Mutating a nanobody against a Thermoplasmata DUF541 protein

The target was a DUF541 domain-containing protein from Thermoplasmata, possibly a single domain of the full protein. Its binding site comprised a helix face with neighboring strands and loops. All structures and binding effects described here were inferred by computation, and none was observed experimentally.

Target sequence: MDKTITVTGSGTAYATPDAAVVNGEIIGTVADYSEAVRSSAEALTSIRKSIGEAGFDMDDLKTTNFSVDTVYKNGSAGTAEFAGYRYMHGISITTDADGESLGRLLQALTSCSQAPEFRVSYIVRDPSEPMREARQAAVKDAKHRARELALAADVKLGGIVSISYASNNCSVSPRARMFSAMAVDAVPKDAEFHDSVTIQWEII

Starting nanobody: QVQLQESGGGLVQAGGSLRLSCAASGSVSSKSLMGWYRQAPGKQREFVAISLEGLIIYAGSVKGRFTISRDNAKNTVYLQMNSLEPEDTAVYYCNVATRRGSYWGQGTQVTVSA

Folding the sequences together gives this model.
Amino acid sequence: MDKTITVTGSGTAYATPDAAVVNGEIIGTVADYSEAVRSSAEALTSIRKSIGEAGFDMDDLKTTNFSVDTVYKNGSAGTAEFAGYRYMHGISITTDADGESLGRLLQALTSCSQAPEFRVSYIVRDPSEPMREARQAAVKDAKHRARELALAADVKLGGIVSISYASNNCSVSPRARMFSAMAVDAVPKDAEFHDSVTIQWEII
Amino acid sequence: QVQLQESGGGLVQAGGSLRLSCAASGSVSSKSLMGWYRQAPGKQREFVAISLEGLIIYAGSVKGRFTISRDNAKNTVYLQMNSLEPEDTAVYYCNVATRRGSYWGQGTQVTVSA
Repeated sequence: MDKTITVTGSGTAYATPDAAVVNGEIIGTVADYSEAVRSSAEALTSIRKSIGEAGFDMDDLKTTNFSVDTVYKNGSAGTAEFAGYRYMHGISITTDADGESLGRLLQALTSCSQAPEFRVSYIVRDPSEPMREARQAAVKDAKHRARELALAADVKLGGIVSISYASNNCSVSPRARMFSAMAVDAVPKDAEFHDSVTIQWEII
Repeated sequence: QVQLQESGGGLVQAGGSLRLSCAASGSVSSKSLMGWYRQAPGKQREFVAISLEGLIIYAGSVKGRFTISRDNAKNTVYLQMNSLEPEDTAVYYCNVATRRGSYWGQGTQVTVSA
């Protein structure tokens, strides 16, 4: 039975984001349930009109969710008092990451009378190349580590016995910052792509 | 109901610097978008920079040379323009976007000579 070395290698690659995703929520509170649905629809129509006037395809604005909940406030004697219906309507639109496209979109969204609360995330539209690069780097790292172990142990690497890779080993660490109500000095950075692989080697 | 007063334009030699200012009066908040656009003769108005709740975005042609900043207490946005090139020659416009609409200044001329 041959001796073996088992090593997990890690790899990193980078890619510049080429798209920006604007996720927003249209939020309001009204007295009637039917008014909550109507008010949300009116706000969405207003937002679509604004982005259309800015040169975006109005159909690129996607609904991500919609909910209506009852709202209560503290009443006299500690009882809950009905305060209305709160609607929350999630929306999303993706544009090119260049400053001209994103600036135009944000201007349109901010200028709308029923402007949503929104966040901006930078993404890589097609991560296949940086994911491939990260995987290749992980293999190289595993080989390097195995050679170092073999040298330190005064043995030689033989053939590969096994390669173990799970499809969920690869991860993306977003470099783009999500923006909140608090001031953030954010400059978009490259997205990091991480991968790992476990390789088992015979030793001689 | 937003009025904009721009200042700081002028003539400068290539490689020089200028600082533009735009003071906004009226209903402007720290959540309002403030930014700079420019228009060269014979061209369409183009994006330069925006500031929105700490998000700062630059046009590719000015990134690294221009710096936008704002003083929310004074409702003022600034554009520090360094390493100016003749291609930066344009009328520079201040923009403020609020829930009531988008507002523009009258513009200030920036001329960069070789």

Residues are numbered sequentially along each chain, without an antibody numbering scheme. The nanobody's framework and three binding loops (CDR1 to CDR3) all met the target helix at G99 to T110, while CDR2 also reached the target's F118, V120 and F179. Each mutant was made from, and compared with, the working design, meaning the best so far. Mutations always refer to the nanobody.

1. L33->A shortened a CDR1 leucine that lay against L106, Q107 and T110 of the target helix. The predicted effect was negative, and the mutation was dropped. The model could not place this mutant reliably on the target. Alanine's methyl group probably left too much of the leucine's space empty.

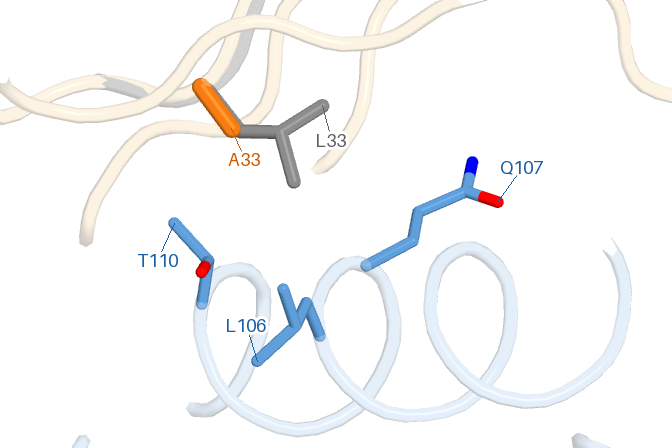
L33->A overlaid on the earlier design's pose, with the old side chain gray, the new one orange, and target L106, Q107 and T110 blue. The close-ups each come from a single predicted structure, whose polar contacts are dashed; only those that persist from model to model count as bonds in the text.

2. Y58->I replaced a CDR2 tyrosine that only grazed target G99. Predicted binding was essentially unchanged, and tyrosine stayed. The isoleucine brushed target A186 instead, and the nanobody's L55 lost contact with target V120. The aromatic ring apparently contributed little.

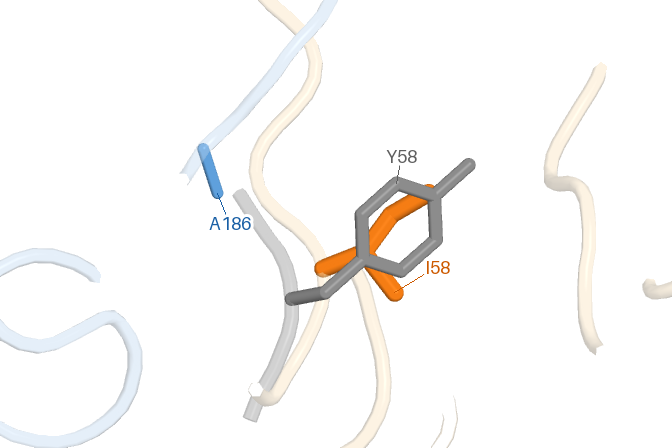
Y58->I beside target A186.

3. G54->E added an acidic side chain to CDR2, where glycine had lightly touched target F179, A183 and V184. The mutant was about as likely to bind, by the model, and was set aside. Glutamate rested against F179, but any benefit may have been offset by placing a charge near nonpolar residues.

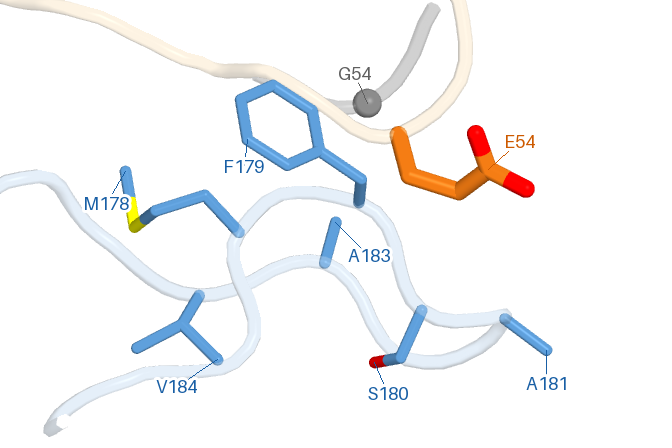
G54->E with target M178, F179, S180, A181, A183 and V184.

4. Y58->T put a small polar residue in place of the tyrosine at the edge of target G99. The predicted effect was neutral, so the working design stood. Threonine kept the faint contact, and the nanobody's L55 again parted from target V120. Both position 58 mutants suggested a peripheral, tolerant site.

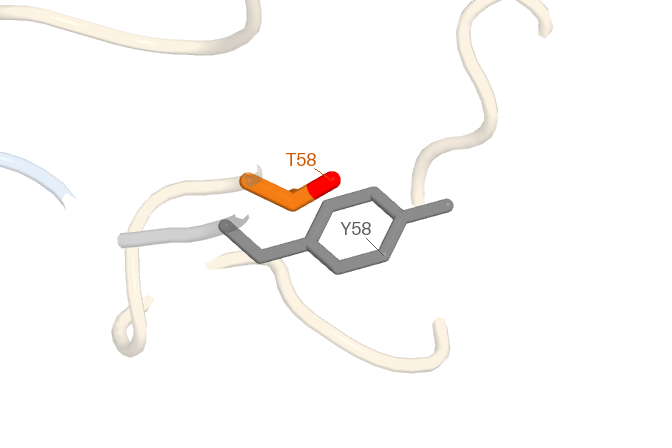
Y58->T, with no target residue near enough to be drawn.

5. T98->N changed a CDR3 threonine that skimmed target T110 and S111, at the end of the helix. This mutation was predicted to boost binding and entered the working design. Asparagine skimmed the same residues and target C112, too small a difference to explain the gain. Removing threonine's branch next to the backbone may have let the loop settle more comfortably.

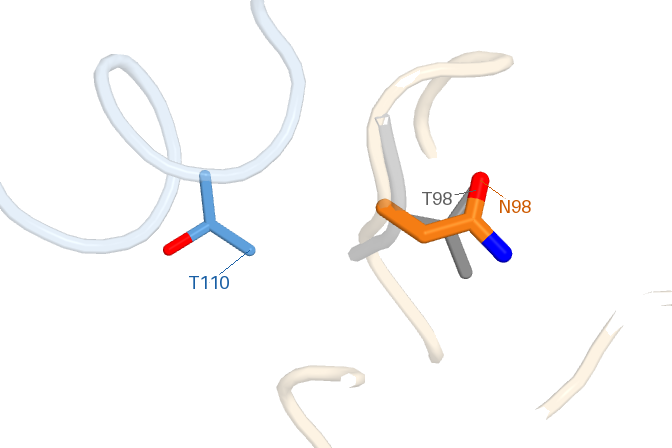
T98->N near target T110.

6. E53->R reversed the charge of a CDR2 glutamate that had no consistent contact with the target. The result was a better predicted binder, which became the working design, now carrying N98 and R53. Arginine formed a salt bridge with E117 on a target strand and lay against target F179. Elsewhere, the nanobody's K63 met target V187. The likely reason was charge complementarity, since a long, positive side chain could pair with an acidic residue that glutamate would tend to repel.

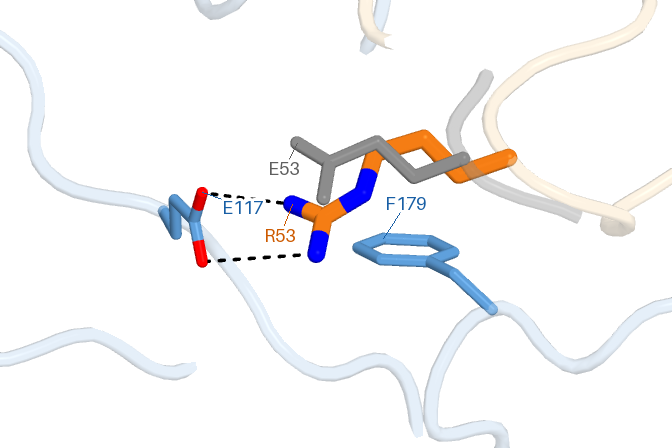
E53->R with target E117 and F179.

7. L52->V + I56->E altered CDR2 at two positions. The leucine had rested on target L106 and F179, while the isoleucine had marginal contact with target A183 and D185. The predicted effect was positive, and both mutations were carried forward. V52 kept L106 but gave up F179, and E56 just reached target A186. The nanobody's I50, R53 and R99 gained contacts with target G103, F118 and A115, respectively, while its L33 lost target L106. A smaller residue at 52 may have reseated the loop, or glutamate may have suited the fringe of the interface. Neither mutation was tested alone, so neither could be credited.

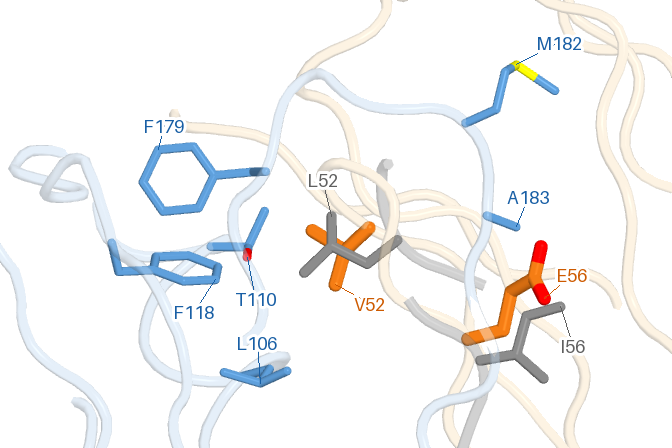
L52->V + I56->E among target L106, T110, F118, F179, M182 and A183.

8. L33->F enlarged the CDR1 leucine, which now lay against target Q107 and T110. The mutant was a much poorer predicted binder and was discarded. The ring touched both residues and target L106 as well. However, the nanobody's F47 lost target G103, its G60 backbone lost a hydrogen bond to target E100, and its S102 lost one to target Q107. The bulkier side chain probably pushed the nanobody out of register with the helix.

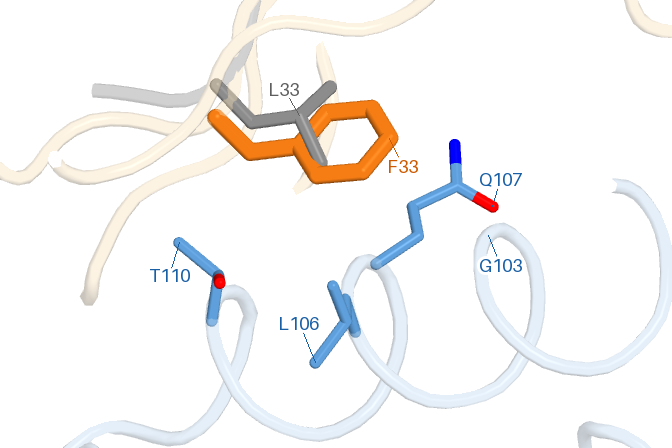
L33->F facing target G103, L106, Q107 and T110.

9. N98->S shortened the CDR3 asparagine bordering target T110 and S111. Predicted binding hardly moved, and asparagine was retained. Serine made the same light contacts. The nanobody's R99 gained a backbone-to-backbone hydrogen bond with target T110, while its V52 lost target L106. Like asparagine, serine is polar and unbranched next to the backbone, which may be why it served equally well.

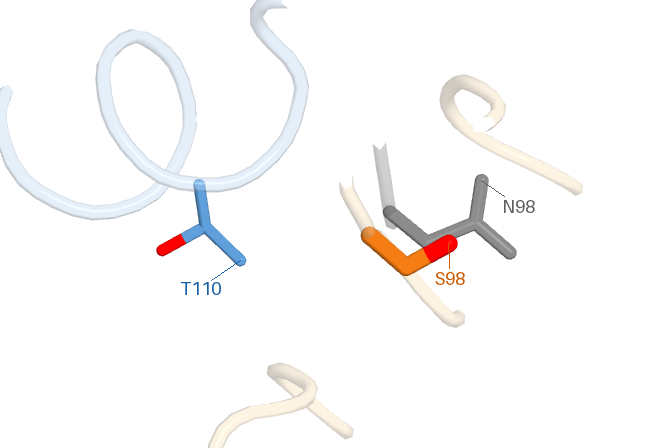
N98->S near target T110.

10. L33->R introduced a long, positive side chain where leucine met target Q107 and T110. The mutant was far less likely to bind, by the model, and leucine stayed. No dependable binding arrangement emerged, so its contacts could not be interpreted. Arginine was probably both too large and too costly to bury against the helix.

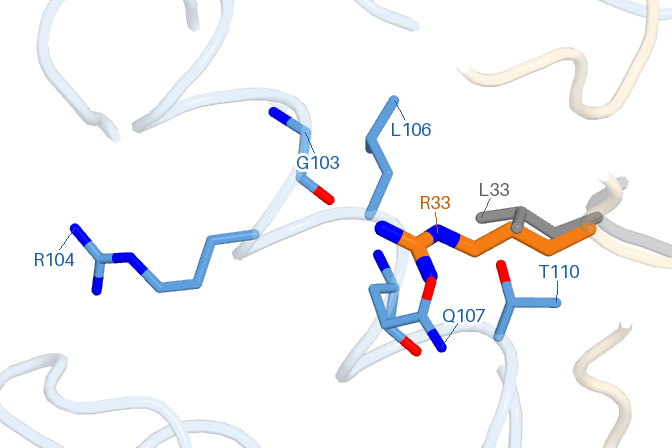
L33->R superimposed on the earlier design's pose, with target G103, R104, L106, Q107 and T110.

11. L55->I exchanged a CDR2 leucine, in contact with V120 on a target strand, for its isomer. The predicted effect was negligible, and the mutation was not kept. Isoleucine preserved the V120 contact, and the nanobody's V52 picked up target F118. This nonpolar patch seemed to accept either shape.

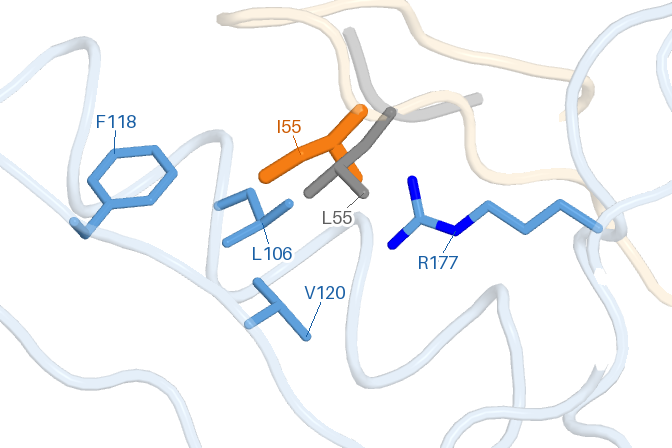
L55->I among target L106, F118, V120 and R177.

12. G101->E + S102->G changed adjacent CDR3 residues. The glycine had brushed target S111, and the serine had hydrogen-bonded to target Q107. Together they were predicted to diminish binding greatly, and both were rejected. Neither new residue held a lasting contact with the target. The nanobody's R99 lost its packing and hydrogen bond with target A115, although its R53 gained a hydrogen bond to the backbone of target P116. Moving the flexible glycine may have reshaped CDR3, but the separate effects of the mutations remained unknown.

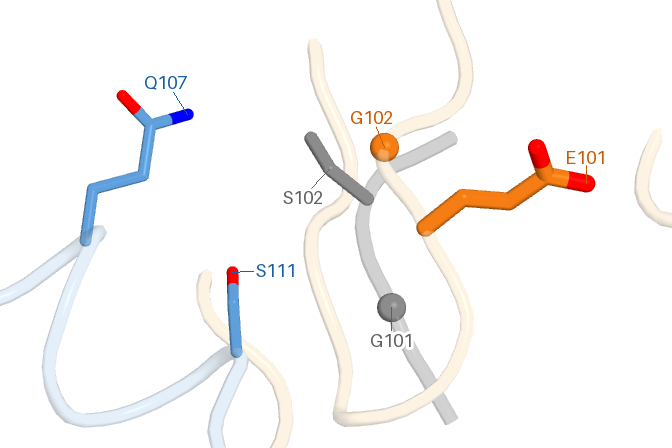
G101->E + S102->G with target Q107 and S111.

13. I57->L shifted the branch point of a CDR2 side chain that sat against target G99 and L102. The mutant was a comparable predicted binder, and isoleucine remained. Leucine kept L102 and traded G99 for target A186. The nanobody's F47 lost target G103, and its S102 lost the hydrogen bond to target Q107. That bond therefore seemed dispensable here, making its loss an unlikely sole explanation for mutants 8 and 12.

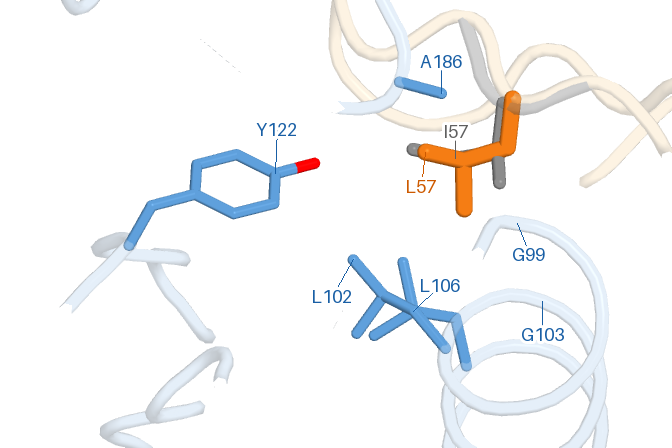
I57->L among target G99, L102, G103, L106, Y122 and A186.

14. N98->L substituted a nonpolar residue for the asparagine beside target T110 and S111. The mutant was less likely to bind, by the model, and was not adopted. Leucine touched those residues just as lightly. The nanobody's L33 regained target L106, and its R100 met target S113 and formed a backbone hydrogen bond with target S111, while its F47 lost target G103. These changes did not readily explain the decline. Possibly leucine's nonpolar surface was left exposed where asparagine or serine could interact with water.

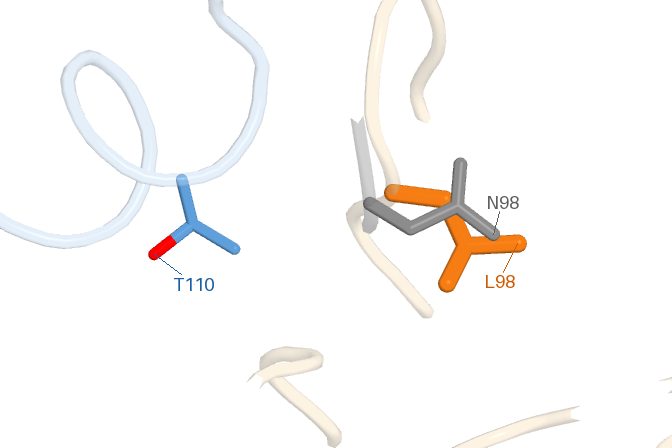
N98->L near target T110.

15. R53->E restored the original glutamate, removing an arginine that lay against target E117 and F118 and formed a salt bridge with E117. The predicted effect was strongly negative, so arginine was kept. Glutamate still touched F118, which the nanobody's V52 now also reached, but the salt bridge was gone. Together with mutant 6, this supported the inference that position 53 benefited from a charge opposite to that of target E117.

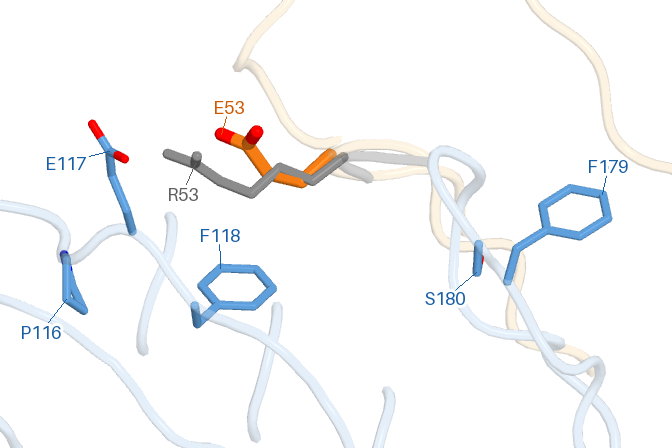
R53->E with target P116, E117, F118, F179 and S180.

16. L33->D placed a short, acidic side chain where leucine contacted target Q107 and T110. This mutation was predicted to diminish binding sharply and was discarded. The model found no convincing placement for the mutant. Aspartate would probably have filled the space poorly while burying a charge. With the alanine, phenylalanine and arginine mutants, it pointed to a site selective for both size and nonpolar character.

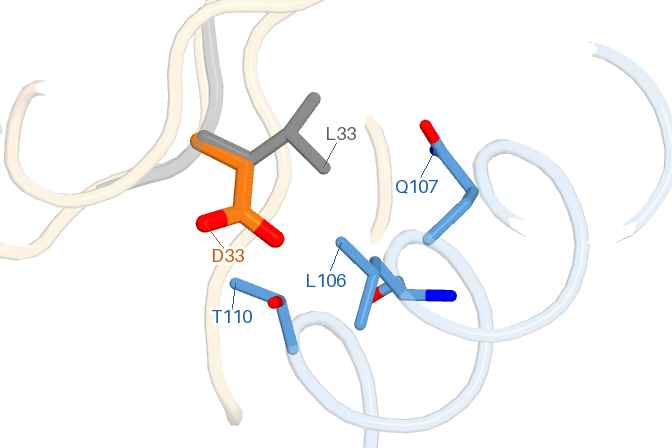
L33->D overlaid on the earlier design's pose, with target L106, Q107 and T110.

The best design overall was mutant 7, which carried L52->V + E53->R + I56->E + T98->N. It was a far better predicted binder than the starting nanobody, although its modelled interface was only moderately confident.

Final nanobody: QVQLQESGGGLVQAGGSLRLSCAASGSVSSKSLMGWYRQAPGKQREFVAISVRGLEIYAGSVKGRFTISRDNAKNTVYLQMNSLEPEDTAVYYCNVANRRGSYWGQGTQVTVSA

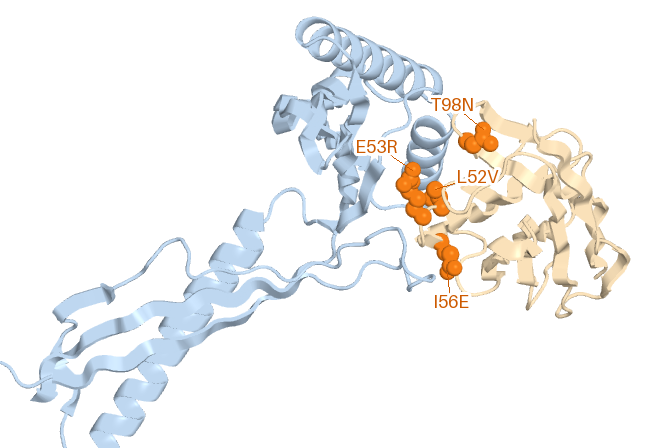
The final complex, with the target pale blue, the nanobody pale orange, and side chains that differ from the start as orange spheres.

The predictions favored a binder that fitted the target helix closely and complemented the charge beside it. The clearest preferences were leucine at nanobody position 33, against target Q107 and T110, and arginine at 53, paired with target E117. The nanobody's K31 also formed a salt bridge with E117, and its Y37, N95 and S102 hydrogen-bonded to target Q107, though none of these was mutated alone. Nonpolar nanobody residues F47, I50, V52 and I57 covered the target helix from G99 to L106, L55 met target V120, and R99 held the target loop at S113 and A115.

On the nanobody, the predictions accepted leucine or isoleucine at 55 and 57, tolerated the changes tried at 54 and 58, and preferred asparagine or serine at 98. They argued against shrinking, enlarging or charging residue 33, and against glutamate at 53, leucine at 98 and the combination G101->E + S102->G.